# Changing an antibody Fv against a bacterial DUF433 domain-containing protein

Target, a DUF433 domain-containing protein: MERTKVKQRHPLIVKRRDICGGRPTIAGTRIKVSQIVLEYEHLGWTPDEIVRAHPHLTLSQIHAALAYYYDHPEEINEEMRESEELVESLKGEYAKRPTAEAV

Starting Fv, numbered sequentially along each chain: VH: QVQLVQSGAEVKKPGASVKVSCRASGYTSTTGVASWVRQAPGQGLEWMGWIFLFFPLSDYSQKLQGRVTMTTDTSTNTVYMELRTLQSDDTAVYYCARIVGGTDELGGDIIMPVWGQGTTVTVSS VL: DVVMTQSPLSLPVTLGQPASISCRSSQSLLDKFGNNLLNWFQQGPGQSPRRLIYKASNRDSGVPDRFSGSGSGTDFTLKISRVEAEDVGVYYCMQDIYGPYTFGGGTKVEIK

Predicted structure:
């Protein structure tokens, strides 16, 4: 008789109480899954562009965050709805002001 | 097929308000941004503002600040634009536009803007 | 605000001949990823605008390959390699890197 161990479905995604209030993050970082979803789904950045914005991350980690989101959309969407930080991030990226603009 | 269907033409007097609706059909995502653009008779395109579909975030052109409000109803996939204190120079065709994003099979971005049919607003005494 | 200047304002062309439209911005449209956030729109008579080109050079789905965009920074060009009757209308460039987003004044393409 053999016991079968079930692997974690998302081994690169962790919830730690001392990191981002226990919200899902990429293991070994402080980068939330919700941040990656914001960049990919709402800002329309490609995975390569996301890696350029987070040079300590790999494409594997980016896709792992997205895979977690597609398995847990309600959890991540609820987190995003409540996040003032993500709203400020969107505002900063989407409605930039010209640097040379004369008032 | 994604379509944006706007509410019908309106005739208004100066000082009134107008609220134009823009409903998306054939589209299931609430991501991204909706924009409003207007075009006065014989004139070019004027950007009015944008609103995020998922987040409570919007921004308006400085010219219209204080007179315009954009809202969403995610349960009906509808965006609204209200312009208050109408003047004769607000006579225009008002368009909603929505960016439909995604990734193609080769990993490239597909950003497909969809425009509504336009709503004619006439402001006359 | 970023000023978008198009030329020419009017462009009469012969069917089957090329057309070229210029757009210049008052500031660089290059973003931090190296994309030029410049769009080209076409508006036929009595119709809603339709995007042809995004990120300076990428055709939207369903846009014929006779349309091409080029340029970088502040100077951009839309080319139509062989003008067809359906290409009649007004063409607008638009920047979407800085708010408020702004359009060029338009270029009216007509068949001679």
């Amino acid at each position: 008789m053999e016991r079968t161990k079930v692997k974690q479905r998302h081994p690169l995604i962790v919830k730690r109480r001392d990191i981002c209030g226990g919200r899902p993050t990429i293991a070994g970082t402080r980068i939330k899954v919700s941040q990656i979803v914001l960049e990919y789904e709402h800002l329309g950045w490609t995975p390569d562009e996301i890696v350029r914005a987070h040079p300590h991350l790999t494409l594997s980690q980016i896709h792992a965050a997205l895979a977690y989101y597609y398995d847990h959309p309600e959890e991540i969407n609820e987190e995003m709805r409540e996040s003032e930080e993500l709203v400020e991030s969107l505002k900063g990226e989407y409605a930039k002001r010209p640097t040379a603009e004369a008032v | 097929q994604v379509q944006l269907v706007q509410s019908g033409a309106e005739v208004k007097k100066p000082g009134a308000s107008v609220k134009v609706s823009c409903r998306a059909s054939g589209y299931t995502s609430t991501t991204g941004v909706a924009s409003w653009v207007r075009q006065a008779p014989g004139q070019g395109l004027e950007w009015m503002g944008w609103i995020f579909l998922f987040f409570p975030l919007s921004d308006y052109s400085q010219k219209l600040q204080g007179r315009v409000t954009m809202t969403t109803d995610t349960s009906t996939n509808t965006v609204y634009m209200e312009l208050r204190t109408l003047q004769s120079d607000d006579t225009a065709v008002y368009y909603c536009a929505r960016i439909v994003g995604g990734t193609d099979e080769l990993g490239g971005d597909i950003i497909m803007p969809v425009w509504g049919q336009g709503t004619t607003v006439t402001v006359s005494s | 605000d970023v000023v978008m200047t198009q030329s020419p304002l009017s462009l009469p062309v012969t069917l089957g001949q090329p057309a070229s439209i210029s757009c210049r911005s008052s500031q660089s449209l290059l973003d931090k990823f190296g994309n030029n956030l410049l769009n080209w729109f076409q508006q036929g008579p009595g119709q809603s605008p339709r995007r042809l080109i995004y990120k300076a050079s990428n055709r939207d789905s369903g846009v014929p390959d006779r349309f091409s965009g080029s340029g970088s920074g502040t100077d951009f060009t839309l080319k139509i390699s062989r003008v067809e009757a359906e290409d009649v209308g007004v063409y607008y460039c638009m920047q979407d890197i800085y708010g408020p987003y702004t359009f060029g004044g338009g270029t009216k393409v007509e068949i001679k």

All structures and binding effects described here were predicted by computation, not measured in a laboratory.

## Heavy-chain G101R

G101R, in CDR-H3, was predicted to be beneficial. Glycine had made no steady target contact, whereas arginine lay against target Y40 and hydrogen-bonded to its side chain and backbone. A long hydrogen-bond donor apparently reached groups that glycine could not. This variant became the parent sequence.

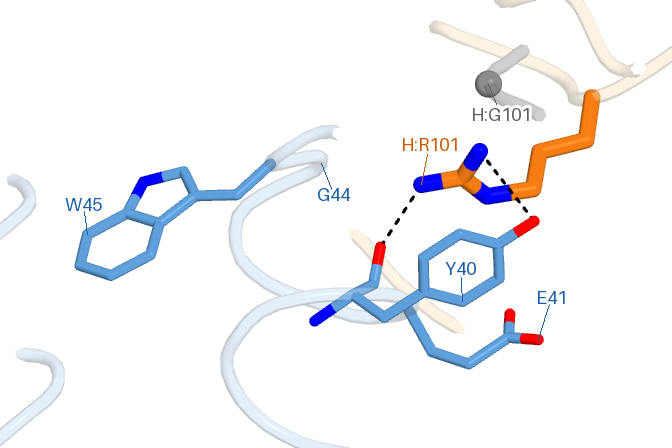
Heavy-chain G101R near target Y40 and E41, with the old binder overlaid on the new pose (old side chain gray, new orange, target residues blue). Throughout, dashed lines are the polar contacts of just the one model drawn; the discussion ignores those that don't recur across predictions.

## Heavy-chain V33Q

V33Q, in CDR-H1, gave a poorer predicted binder. Valine had rested against target Y94, but glutamine found no stable partner. A compact nonpolar side chain probably suited that ring better.

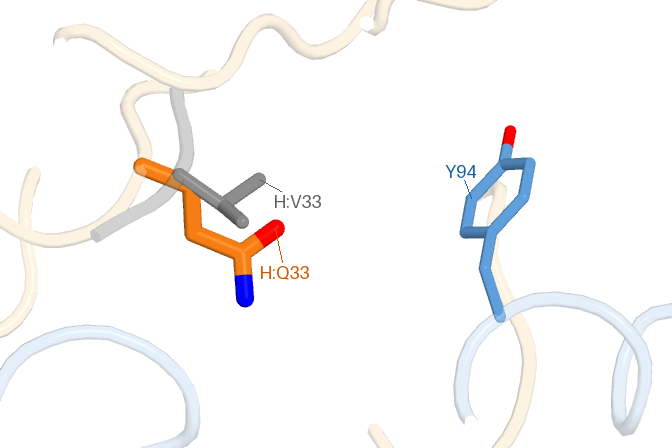
Heavy-chain V33Q beside target Y94.

## Light-chain F33Y

The CDR-L1 change F33Y was inferior by the score. Phenylalanine had covered target W45, E49, R52 and A53; tyrosine kept only the last two. The pose shifted, and light-chain N35 lost its hydrogen bond to target E49, suggesting that the added hydroxyl fitted poorly.

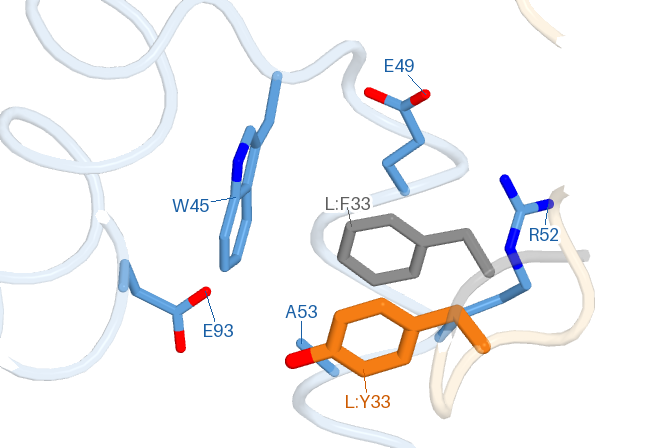
Light-chain F33Y with target W45, E49, R52 and A53.

## Heavy-chain F55Y

F55Y, in CDR-H2, was predicted to be deleterious. Phenylalanine had nestled among target L38, H42, M80 and L90, and tyrosine lost both leucines. This largely hydrophobic patch likely offered little to repay burying a hydroxyl.

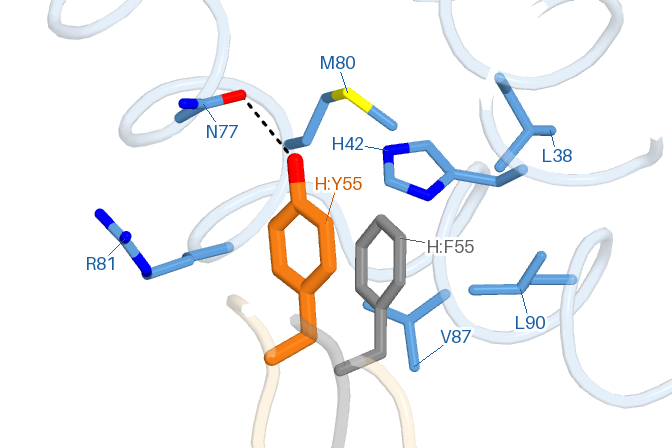
Heavy-chain F55Y with target L38, H42, M80 and L90.

## Heavy-chain V33M

V33M also produced a poorer predicted binder. Methionine kept valine's contact with target Y94, but light-chain Y101 stopped packing against that ring. Since glutamine had failed too, side-chain length seemed to matter here, beyond polarity alone.

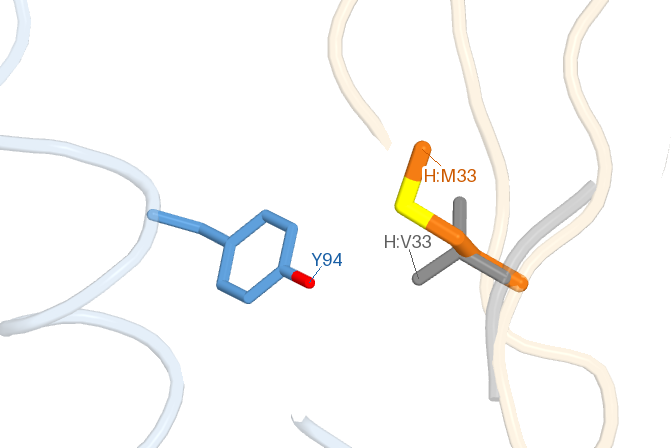
Heavy-chain V33M beside target Y94.

## Heavy-chain L57V + light-chain I97V + G99T

Together, these changes were superior by the score and formed the new parent sequence. In CDR-H2, the shorter V57 kept target L90 and K91 but released V87. In CDR-L3, V97 reached target R97, where isoleucine had had no steady partner, while T99 gave up glycine's backbone hydrogen bond to target K96 and only grazed P98.

The pose shifted, bringing the target's terminal V103 against heavy-chain A97, I99 and W115. This hydrophobic anchorage may explain the gain, although no single change could be credited.

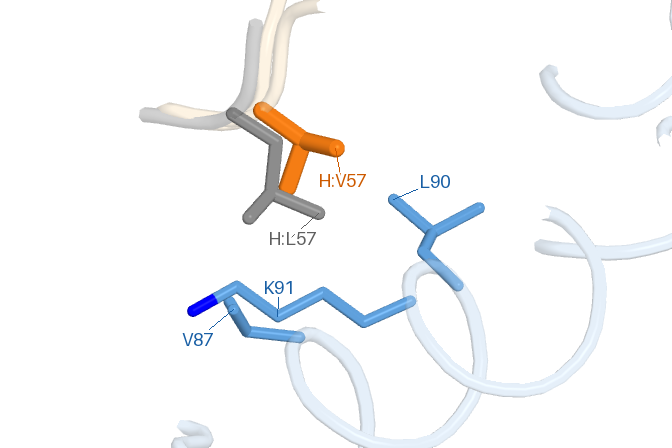
Heavy-chain L57V with target V87, L90 and K91.

## Heavy-chain R98N

R98N, at the base of CDR-H3, was predicted to be strongly deleterious. Neither residue had a steady target contact, yet the pose moved, separating heavy-chain A97 from target V103 and heavy-chain V57 from target L90. Arginine may have supported the loop's shape.

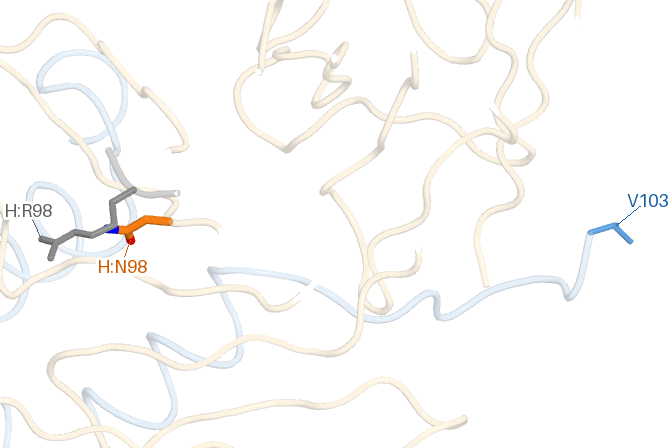
Heavy-chain R98N near target V103.

## Light-chain D96I

The CDR-L3 change D96I was predicted to be neutral and was not kept. Aspartate had touched target A102, and isoleucine met V103 instead. Heavy-chain A97 and I99 lost their hold on that valine, so the new nonpolar contact seemingly just replaced others.

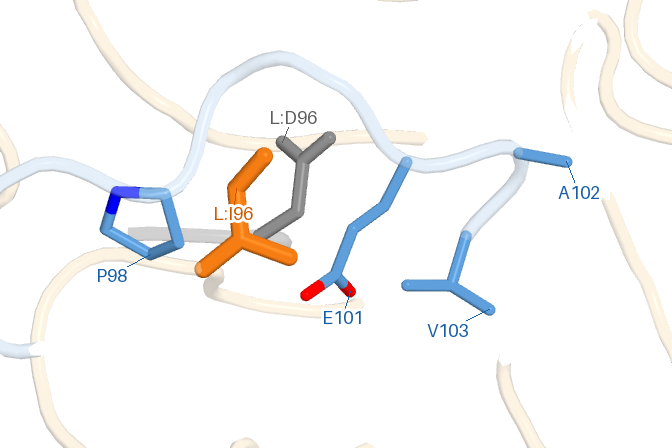
Light-chain D96I with target A102 and V103.

## Heavy-chain I99R

With I99R, in CDR-H3, the Fv became a better predicted binder. Isoleucine had leaned on target V103; arginine lay along target E101 and hydrogen-bonded to the backbones of both H42 and E101. It plausibly tied a target helix to the tail, outweighing a lost salt bridge between light-chain K32 and target E93. The change entered the parent sequence.

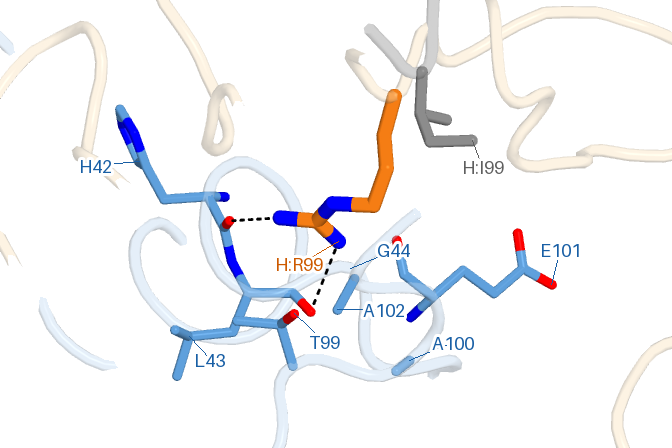
Heavy-chain I99R with target H42 and E101.

## Heavy-chain T31S

T31S, in CDR-H1, left the score essentially level and was not adopted. Threonine had touched target E41 and H42 and hydrogen-bonded to the E41 backbone. Serine lost H42 but bonded to the E41 side chain, so either small hydroxyl residue appeared adequate.

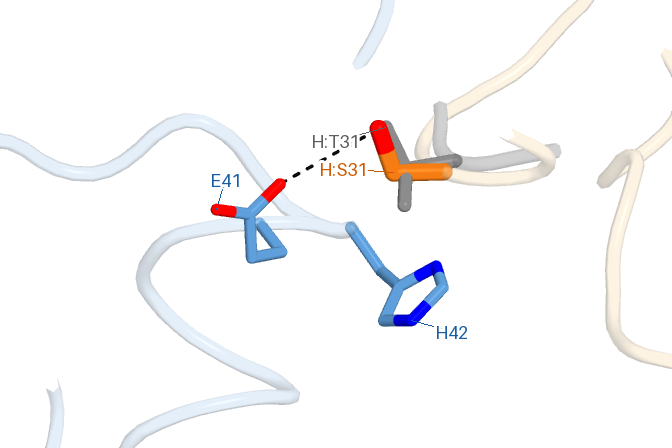
Heavy-chain T31S with target E41 and H42.

## Heavy-chain T30N

Neighboring T30N was likewise predicted to be neutral, and the parent sequence stayed. Both residues only brushed target H42, consistent with a peripheral position.

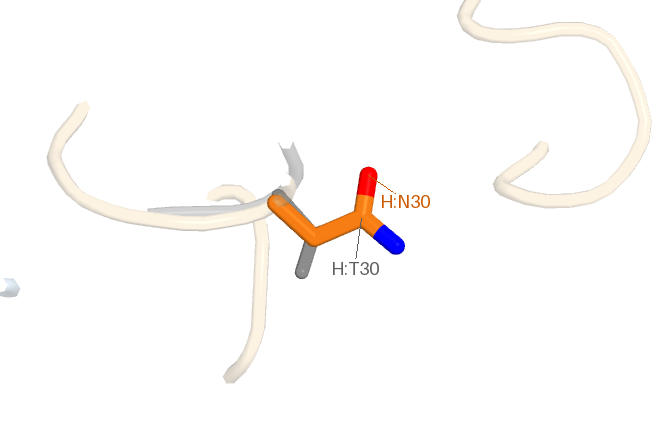
Heavy-chain T30N, with no target residue close enough to be drawn.

## Heavy-chain F54N + R101K + light-chain K55Y

This variant was far inferior by the score. In CDR-H2, F54 had spanned target H42, N77, M80 and R81, while asparagine reached only H42. Lysine kept a salt bridge that R101 had been making with target E41, but lost all contact with Y40. In CDR-L2, tyrosine forfeited K55's salt bridge to target E49. Any of these losses could have contributed.

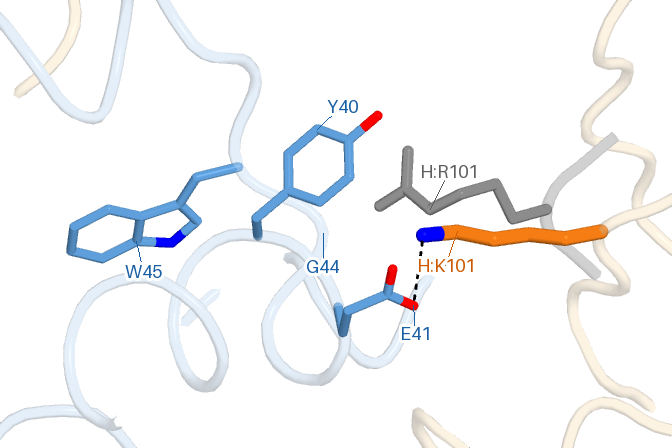
Heavy-chain R101K with target Y40 and E41.

## Heavy-chain R101Y + light-chain F33R + Y101I

This combination yielded a much poorer predicted binder. It replaced the arginine holding target Y40 and E41, the phenylalanine covering target W45, E49 and R52, and the CDR-L3 tyrosine touching target A102. The complex could not be modelled reliably, so no new contacts could be interpreted.

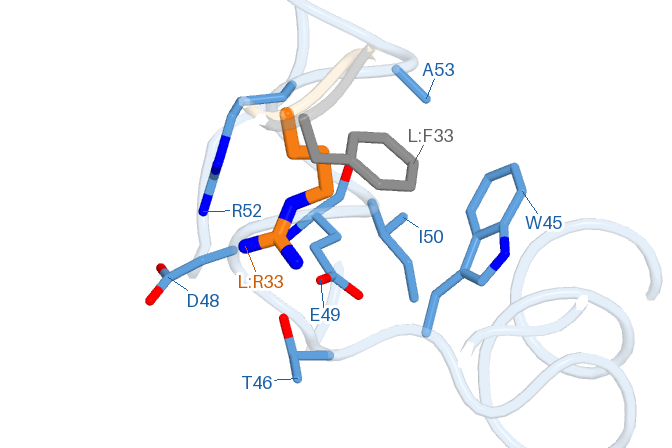
Light-chain F33R near target W45, E49 and R52, with the variant overlaid on the earlier pose.

## Heavy-chain F52Y + F54Y + light-chain Y54R

These changes were jointly predicted to be deleterious. In CDR-H2, Y52 retained phenylalanine's contacts with target L43 and L90, while Y54 lost target M80 but hydrogen-bonded to R81 and the N77 backbone. The light-chain framework arginine formed a salt bridge with target E101, which tyrosine had scarcely reached. Meanwhile, heavy-chain R99 and R101 each lost a hydrogen bond. The new polar contacts apparently did not compensate.

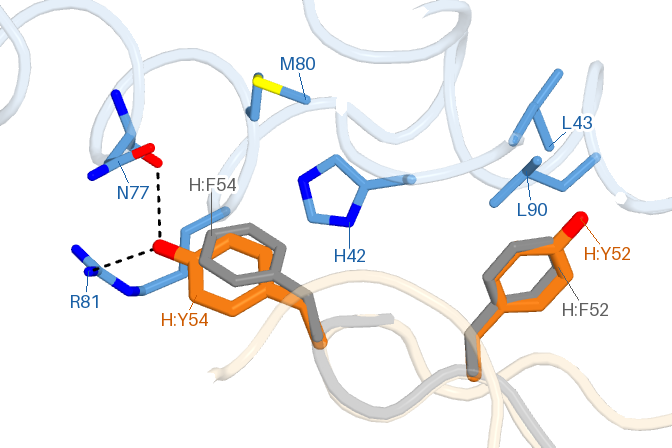
Heavy-chain F52Y + F54Y with target L43, N77, M80, R81 and L90.

## Light-chain Y98Q

Y98Q, in CDR-L3, made no appreciable difference to the score and was set aside. Tyrosine had no steady target contact in the parent sequence, and glutamine merely skimmed target K96, so little seemed to be at stake.

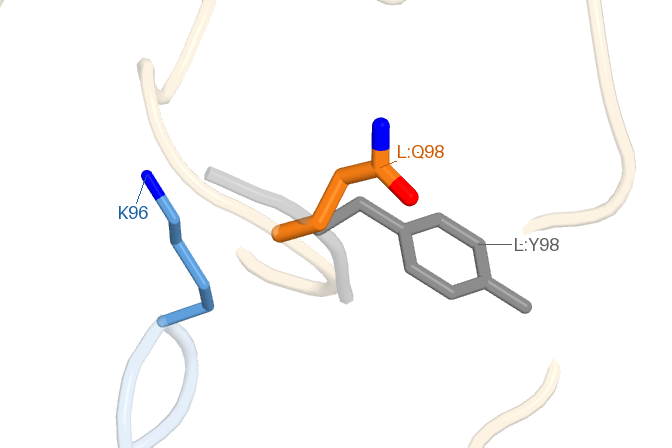
Light-chain Y98Q near target K96.

## Heavy-chain M112R

M112R, in CDR-H3, was predicted to be neutral and was not retained. Neither side chain steadily engaged the target. Unlike the arginines at heavy-chain 99 and 101, this one found no partner.

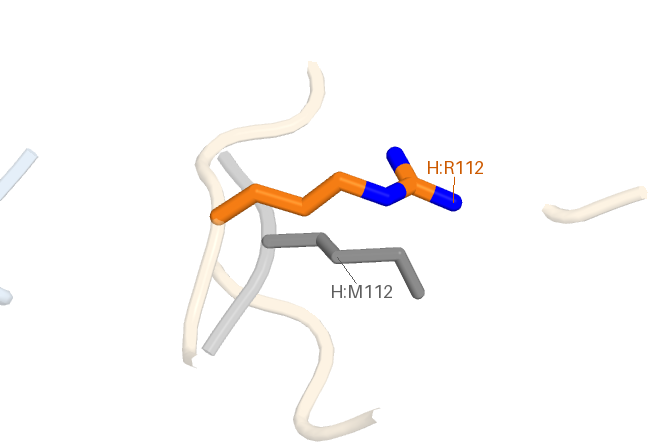
Heavy-chain M112R, with no target residue near enough to be drawn.

## Heavy-chain T31V + F54Y + light-chain V97R

The three changes were predicted to be strongly deleterious together. Valine, lacking threonine's hydroxyl, lost the hydrogen bond to target E41. Y54 kept target H42 and R81 but lost N77 and M80. Light-chain R97, like the valine before it, made only glancing contacts, and it brought positive charge near target K96 and R97. Their separate effects remained unresolved.

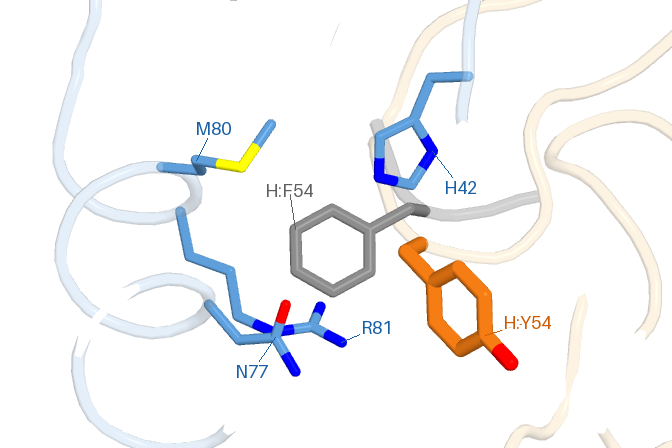
Heavy-chain F54Y with target H42, N77, M80 and R81.

## The final design and what the predictions favor

The best design carried heavy-chain L57V + I99R + G101R and light-chain I97V + G99T. It was a far better predicted binder than the starting Fv, with a confidently modelled interface.

Final sequence: VH: QVQLVQSGAEVKKPGASVKVSCRASGYTSTTGVASWVRQAPGQGLEWMGWIFLFFPVSDYSQKLQGRVTMTTDTSTNTVYMELRTLQSDDTAVYYCARRVRGTDELGGDIIMPVWGQGTTVTVSS VL: DVVMTQSPLSLPVTLGQPASISCRSSQSLLDKFGNNLLNWFQQGPGQSPRRLIYKASNRDSGVPDRFSGSGSGTDFTLKISRVEAEDVGVYYCMQDVYTPYTFGGGTKVEIK

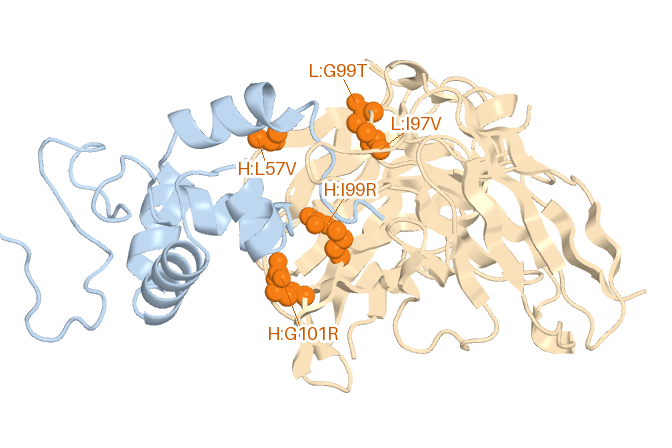
The whole final complex, with the target pale blue, the binder pale orange and side chains that differ from the start as orange spheres.

The predictions favored arginines at heavy-chain 99 and 101, donating hydrogen bonds to target Y40, H42 and E101, with a small hydroxyl residue at heavy-chain 31 beside target E41. They favored phenylalanine at heavy-chain 55, against target L38, M80 and L90, and at light-chain 33, against target W45, E49 and R52. Heavy-chain F52 and F54 extended the aromatic surface, although neither was changed alone.

In the final model, light-chain N35 and K55 supplied polar partners for target E49, and light-chain R51 paired with target E101. Heavy-chain P113 and W115 and light-chain F41 and M94 gave the terminal target V103 a hydrophobic seat.

The predictions argued against adding a hydroxyl to heavy-chain F55 or light-chain F33, lengthening heavy-chain V33, and replacing heavy-chain R98, which mattered even without a steady target contact.